The target is the bacterial type I-E CRISPR-associated protein Cse2/CasB.

Target sequence: MNTPESRWPSAQVPALARALADPHFSNGERAALKRMGLEGPAPLALHRFILRQVEETWQGEHWTPRWRALICALAIQRDGGFDPSRPWGQALAEARFAESRLERLLAAQGDTQLTLALRAARQLAAKGIACDWRQLADLIFSSDPEIRERINTRIARDYYCNLKKD

Starting minibinder sequence: NHFPNRDGLSPEERAELMRLNRPEAKEILKQLRQIEADLKAGKITKEQAIAKIEALIANAQYAPGAAFDAYLVLREVRELQ

Predicted structure:
């Protein structure tokens, strides 16, 4: 039985991606989530999606900016955009995401990191590259500096190991 | 503010304070670091470290951020060997 582990933010990502890709999901709500960005008031579609899809422990207002970034990132991907076999750092390398932008993203915290992560998500969407979005959830929901650094190191390693040399 | 609070903080500020400065959250992270040190030093087995981290998580219902940090470590320990 794996019930406690299904409650963690990164463990919820596959179900969130499936919900956003479901042909029965409202096209109007999906469009709102795709265009919402991180600025201004959160749309009602976000609050409804969190209430319906996110585990109760994580529905509090403190977590909402992180969910907003992650859900927007998922909503803009082609065909759900979730592939657990392609690490997030590898996907960024394949998308030709710039090294300097990755350095800024991994050094950032709080709202700045969410903004930079969503920019990375838009580049992945533009290239149509599916990836393991659980790794972004690990990064943006973790706050302990040692753990964040281990996540950063893994993302960077996957990026540089897959960076095409031009 | 809709949520009662003892210090006049916004709900966001209070939730962040609760996560970062709560004795429970700080203690969870301290114990987590000790478990990792004991495992690296060979003082406990992988299975003992797993059980200890699982116990930390079970006692962390008011510190979900620290509990998630503990889960991330648990996941890494489970992948050893």
């Amino acid at each position: 039985m794996n019930t406690p582990e299904s409650r963690w933010p990164s463990a919820q990502v596959p179900a969130l991606a499936r919900a956003l890709a479901d042909p029965h999901f409202s096209n109007g709500e999906r469009a709102a989530l795709k265009r919402m960005g991180l600025e201004g008031p959160a749309p009602l579609a976000l609050h409804r999606f969190i209430l319906r899809q996110v585990e109760e422990t994580w529905q509090g207002e403190h977590w909402t900016p992180r969910w907003r970034a992650l859900i927007c990132a998922l909503a803009i991907q082609r065909d759900g955009g979730f592939d657990p076999s392609r690490p997030w750092g590898q996907a960024l390398a394949e998308a030709r995401f710039a090294e300097s932008r990755l350095e800024r993203l991994l050094a950032a915290q709080g709202d700045t990191q969410l903004t930079l992560a969503l920019r990375a998500a838009r580049q992945l969407a533009a290239k149509g590259i599916a990836c393991d979005w659980r790794q972004l959830a690990d990064l943006i929901f973790s706050s302990d500096p040692e753990i964040r650094e281990r996540i950063n190191t893994r993302i960077a390693r996957d990026y540089y190991c897959n960076l095409k040399k031009d | 503010n809709h949520f009662p609070n003892r210090d006049g903080l916004s709900p966001e500020e209070r939730a962040e304070l609760m996560r970062l400065n709560r004795p429970e959250a700080k203690e969870i992270l301290k114990q987590l670091r000790q478990i990792e040190a004991d495992l690296k030093a060979g003082k406990i087995t992988k299975e003992q470290a797993i059980a200890k981290i699982e116990a930390l998580i079970a006692n962390a219902q008011y510190a979900p951020g620290a509990a998630f940090d503990a889960y991330l470590v648990l996941r890494e320990v489970r992948e050893l060997q």

All structures and binding effects described here are model predictions, and experiments might show something different.

Round 1 introduces N21D into helix 1 of the starting binder, where N21 has no stable contact with the target. The variant and the starting design are predicted to bind about equally well. The binder shifts on the target, but D21 finds no partner either, which probably explains why the added charge matters little. The starting design remains the current lead.

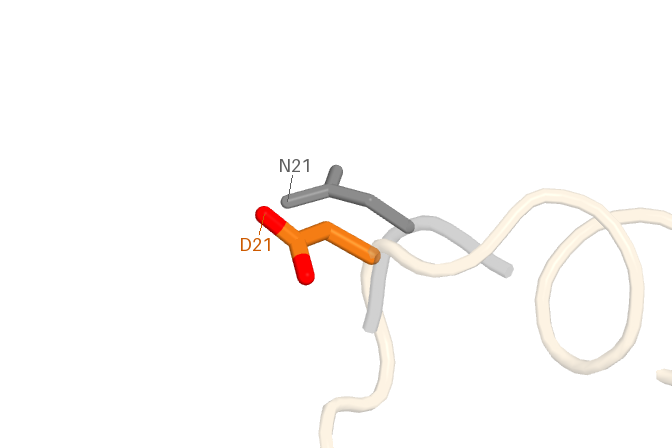
N21D, with no target residue near enough to draw; close-ups show the old side chain in gray, the new one in orange and any target residues in blue. These views use one predicted model apiece and draw its polar contacts as dashes; the text counts only contacts that most of the models share.

Round 2 pairs G65F with F68L in helix 3. G65 only grazes target W58 and W63, while F68 rests against target W8, P9, W58, D138, F141 and S142. Together the mutations greatly decrease predicted affinity, and they are dropped. The variant cannot be placed reliably on the target, so its contacts are unknown. A ring in place of glycine may crowd the interface, and leucine may underfill the site of F68, but the two effects cannot be separated.

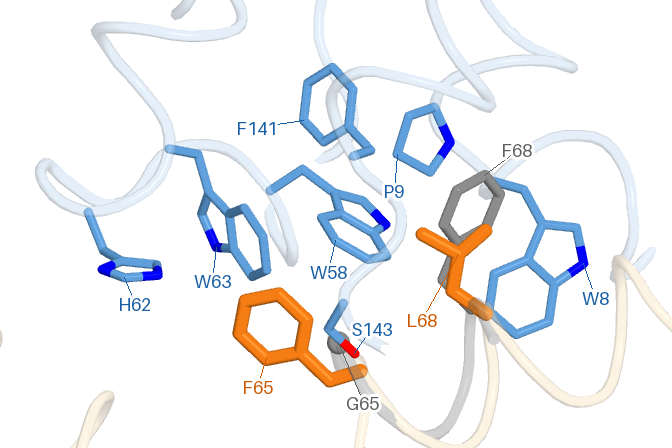
G65F and F68L with target W8, P9, W58, H62, W63, F141 and S143.

Round 3 tests R19W in helix 1, where the arginine lies near the similarly charged target R66. With this mutation, the binder is expected to be an essentially unchanged partner, and the current lead stays. W19 lies against target H62 and hydrogen-bonds to it, and binder E12 now meets target P65. These contacts outside the main site apparently add little.

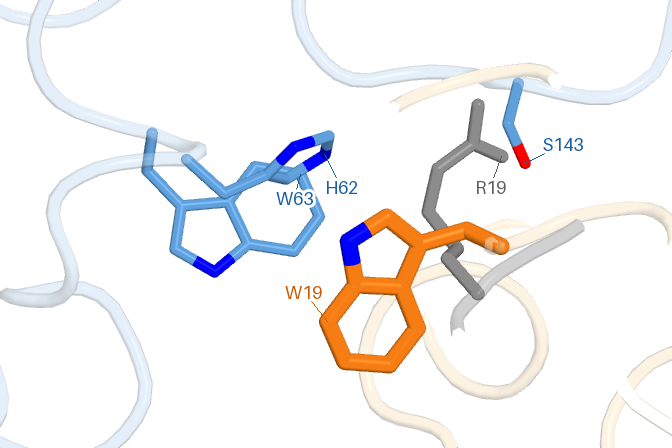
R19W with target H62, W63 and S143.

Round 4 combines I57L in helix 2 with A67R in helix 3, replacing two residues that both touch target W8. The variant shows poorer predicted binding and is set aside. Both new side chains still reach W8, but R67 also approaches the positive target R7. Repulsion or crowding may outweigh the contacts gained elsewhere, including a salt bridge from binder E79 to target R154, although I57L could also contribute.

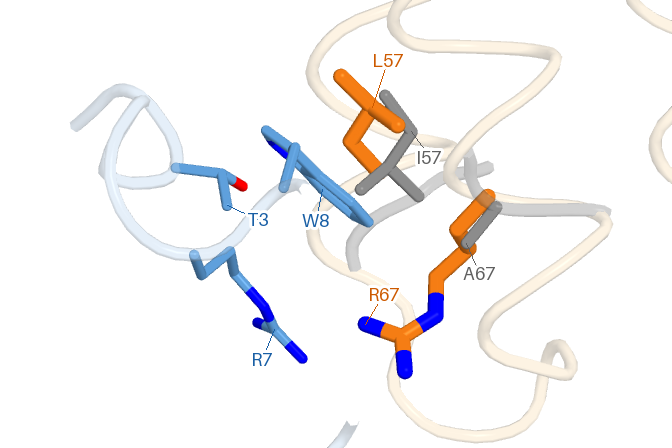
I57L and A67R with target T3, R7 and W8.

Round 5 makes Q34K at a helix 1 position with no persistent target contact. Built into the current lead, the mutation roughly preserves modelled binding and is not retained. The lysine is no more engaged than the glutamine, consistent with a position outside the interface.

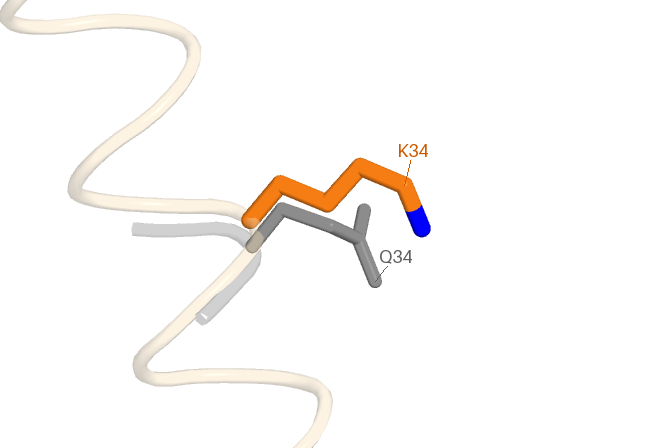
Q34K, with no target residue within drawing range.

Round 6 introduces L29Y in helix 1, where leucine just brushes target D144. Compared with the current lead, the variant is predicted to bind more tightly, and it takes over. Y29 settles against D144, and binder D69 gains close contact with target S142. The longer, flat side chain probably spans a gap to this target loop that leucine leaves open.

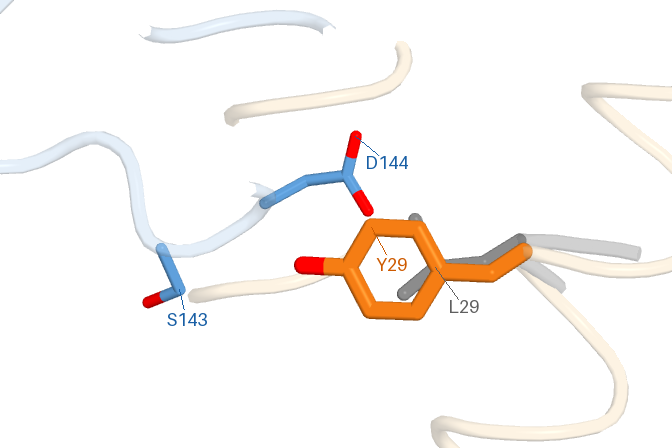
L29Y with target S143 and D144.

Round 7 adds E16H and I57S to the L29Y design. E16, in helix 1, forms a salt bridge with target R66 and a hydrogen bond with target S143, while I57 touches target W8. The pair leaves computed affinity about the same and is not kept. H16 retains the hydrogen bond and lies against target H62, W63 and R66, and binder E13 now pairs with R66. S57 still touches W8, joined by binder A60, so neighbouring residues may compensate for what is lost.

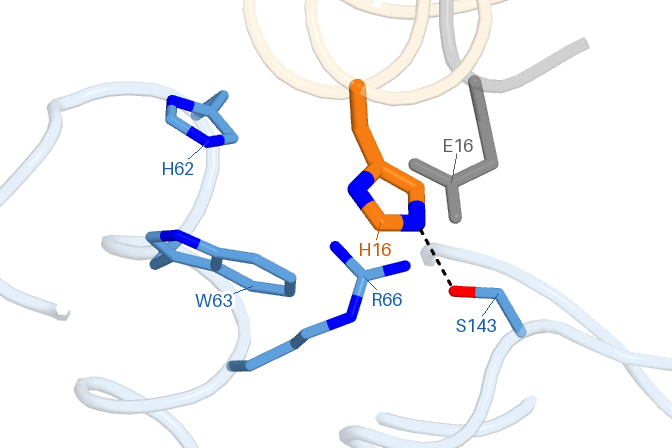
E16H with target H62, W63, R66 and S143.

Round 8 tests R78K in helix 3, where R78 holds no stable target contact in the model of the current lead. The target is expected to find this variant much the same partner, and arginine stays. K78 keeps the positive charge and also lacks a lasting contact, so little seems to change.

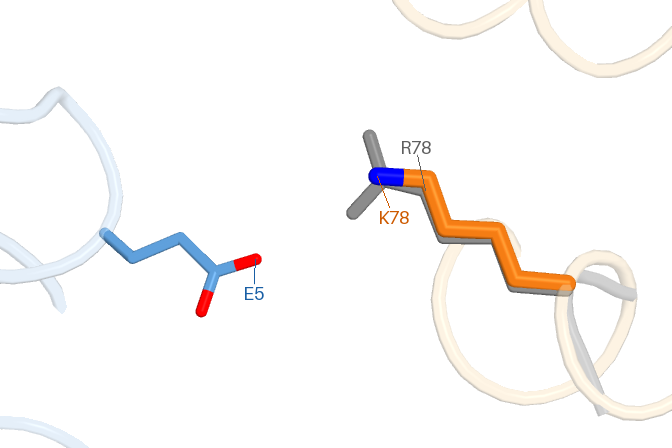
R78K with target E5.

Round 9 makes R33N in helix 1, replacing an arginine that forms salt bridges with target D144 and E146. The variant shows essentially unchanged predicted binding and is not adopted. N33 maintains neither contact. The bridges may contribute little net energy, as is common for charge pairs exposed to water.

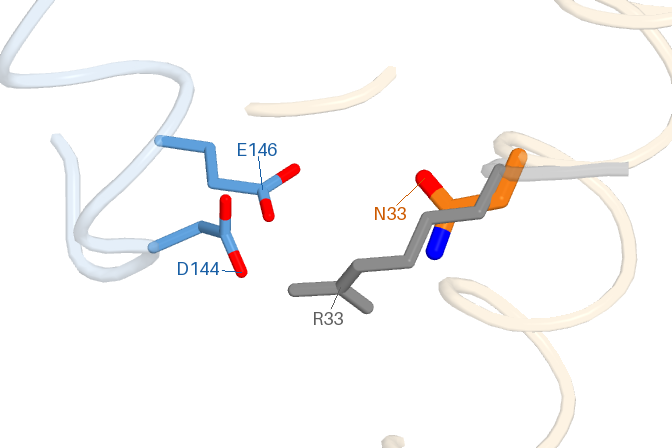
R33N with target D144 and E146.

Round 10 introduces R19K. In the current lead, R19 rests on target H62 and hydrogen-bonds to it. The mutation approximately preserves computed binding and is not carried forward. K19 has no regular partner, which suggests that the H62 contact is dispensable.

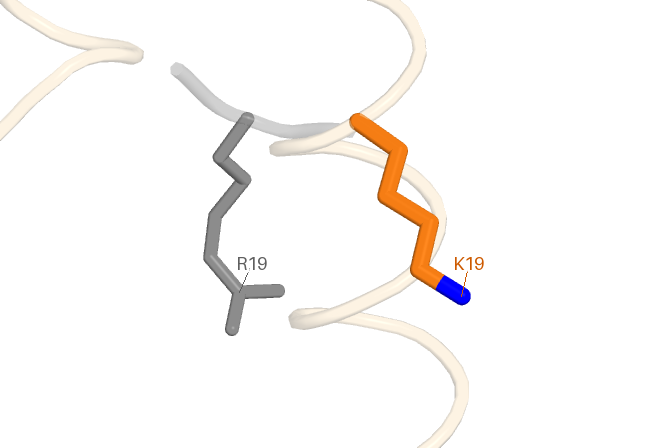
R19K, with the old binder overlaid on the new pose and no target residue close enough to show.

Round 11 tests A67F, at the helix 3 alanine that sits against target W8. Relative to the current lead, the variant is predicted to bind more weakly and is discarded. F67 still touches W8, so the contacts alone do not explain the loss. Taken with the variant containing A67R, the result suggests that the space beside W8 best fits a small side chain.

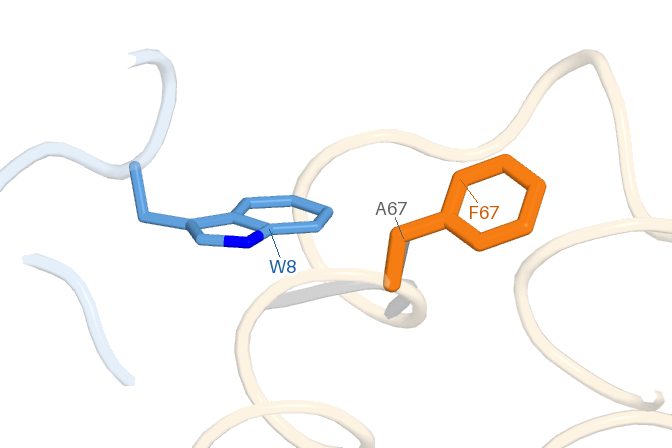
A67F with target W8.

Round 12 makes R19T, again replacing the arginine that contacts target H62. The change does not appreciably alter predicted affinity, and the current lead stands. T19 has no lasting hold on the target. With tryptophan, lysine and threonine all tolerated, position 19 appears to contribute little.

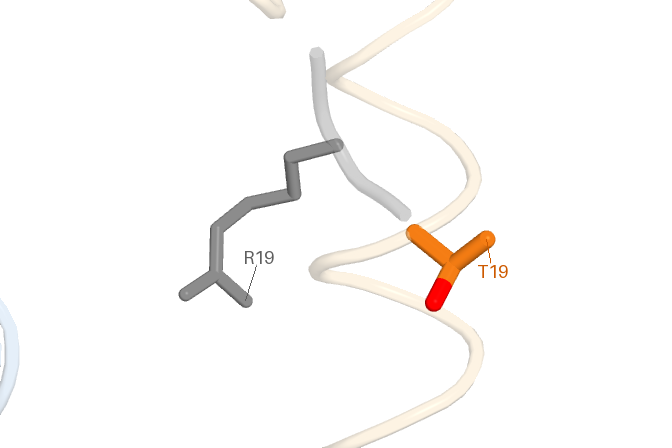
R19T, with the old binder superimposed on the new pose and no target residue in drawing range.

Round 13 combines R6Y in the N-terminal loop with P23E in helix 1. Neither original residue consistently touches the target. With both mutations, the binder is expected to be a tighter partner, and it becomes the current lead. Y6 and E23 make no stable target contact either, but binder F3 now rests on target T57. An indirect effect on the loop's position is plausible, though neither mutation can be credited alone.

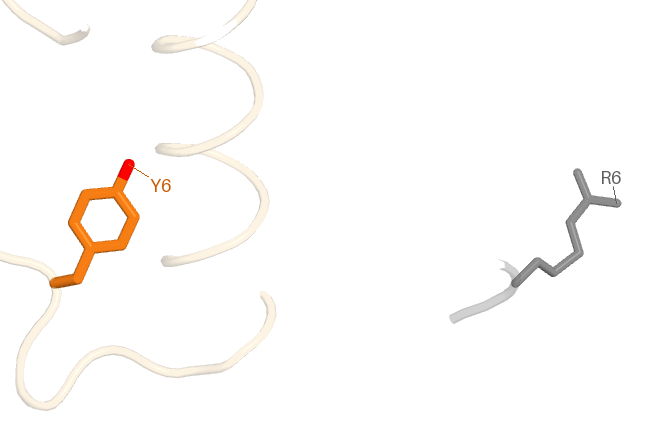
R6Y, with the old binder laid over the new pose and no target residue near enough to draw.

Round 14 pairs H2R with F68Q. H2 is a loop residue with no regular partner, whereas F68 occupies the largely aromatic site around target W8, W58 and F141. The variant shows poorer modelled binding and is dropped. R2 is likewise unengaged, and Q68 keeps target W8, P9 and W58 but loses D138, F141 and S142. Polar glutamine probably fills this site less well than a ring, although H2R is not tested separately.

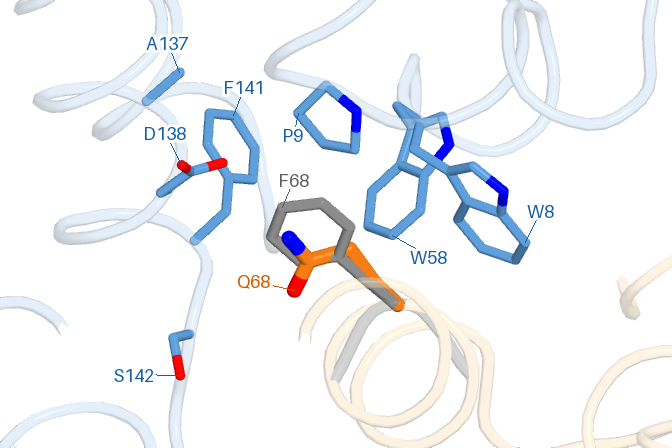
F68Q with target W8, P9, W58, A137, D138, F141 and S142.

Round 15 introduces N1D and Y29K. N1 makes a backbone hydrogen bond with target R7, and Y29 lies against target D144. In the current lead, these mutations loosen predicted binding, so neither is kept. D1 gains a salt bridge with R7 and a backbone hydrogen bond with target T57, but K29 scarcely reaches D144 despite their opposite charges. Binder F3 and D69 also lose their packing against target T57 and S142, respectively. Losing the ring is a likely cause, given round 6, but a rearranged N-terminus may share responsibility.

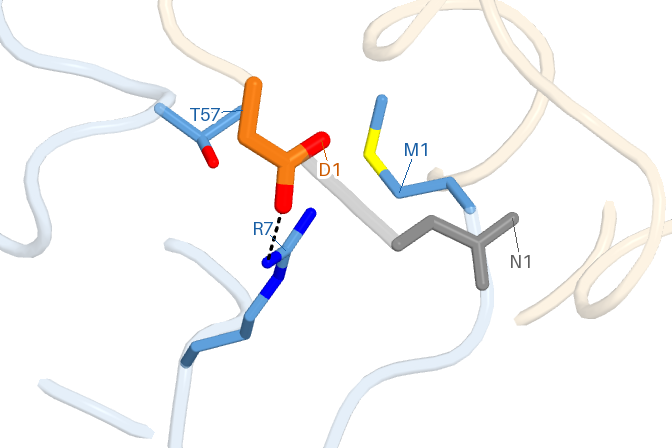
N1D with target M1, R7 and T57, with the old binder overlaid on the new pose.

Round 16 repeats R78K, now in a design where R78 forms a salt bridge with target E5. The variant and the current lead are predicted to bind about equally, and arginine stays. K78 does not sustain the bridge, which therefore seems to matter little.

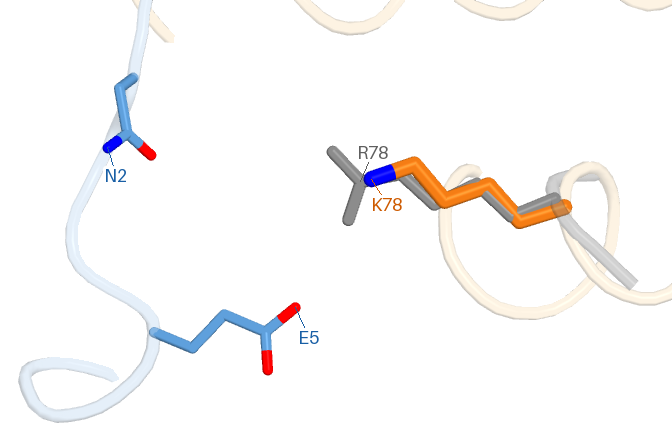
R78K with target N2 and E5.

The best design comes from round 13 and carries R6Y, P23E and L29Y. Its interface is modelled with confidence, and it is predicted to bind far better than the starting design.

Final sequence: NHFPNYDGLSPEERAELMRLNREEAKEIYKQLRQIEADLKAGKITKEQAIAKIEALIANAQYAPGAAFDAYLVLREVRELQ

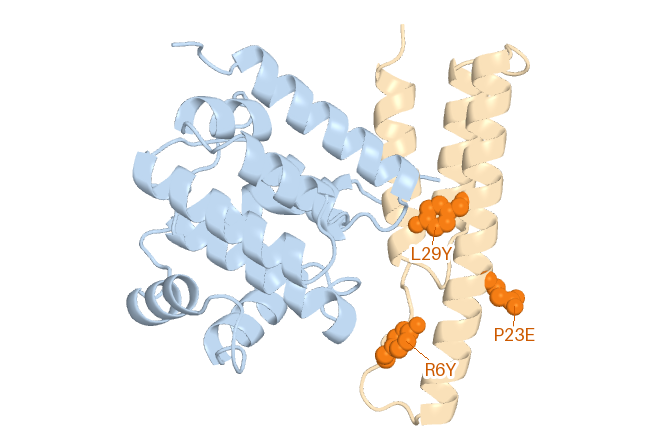
The final complex, with the target in pale blue, the binder in pale orange and the side chains changed by R6Y, P23E and L29Y as orange spheres.

For this target, the predictions favor an interface carried by binder helix 3, with aromatic F68 among target W8, W58 and F141, and small A67 beside W8. Binder P64, Y71, L72 and V73 extend the packing, D69 hydrogen-bonds to the target loop from S142 to D144, and R75 and E76 pair with target D138 and R150, respectively. These supporting positions are never mutated, so their value is inferred from the structure alone. Outside helix 3, the predictions favor tyrosine at binder position 29 against target D144, along with the combination of Y6 and E23. Binder positions 19, 21, 33, 34 and 78 tolerate the mutations tried without gain. The changes to avoid, most of them tested only in pairs, are bulk at binder position 65, bulk or positive charge at 67, and loss of the aromatic ring at 68 or 29.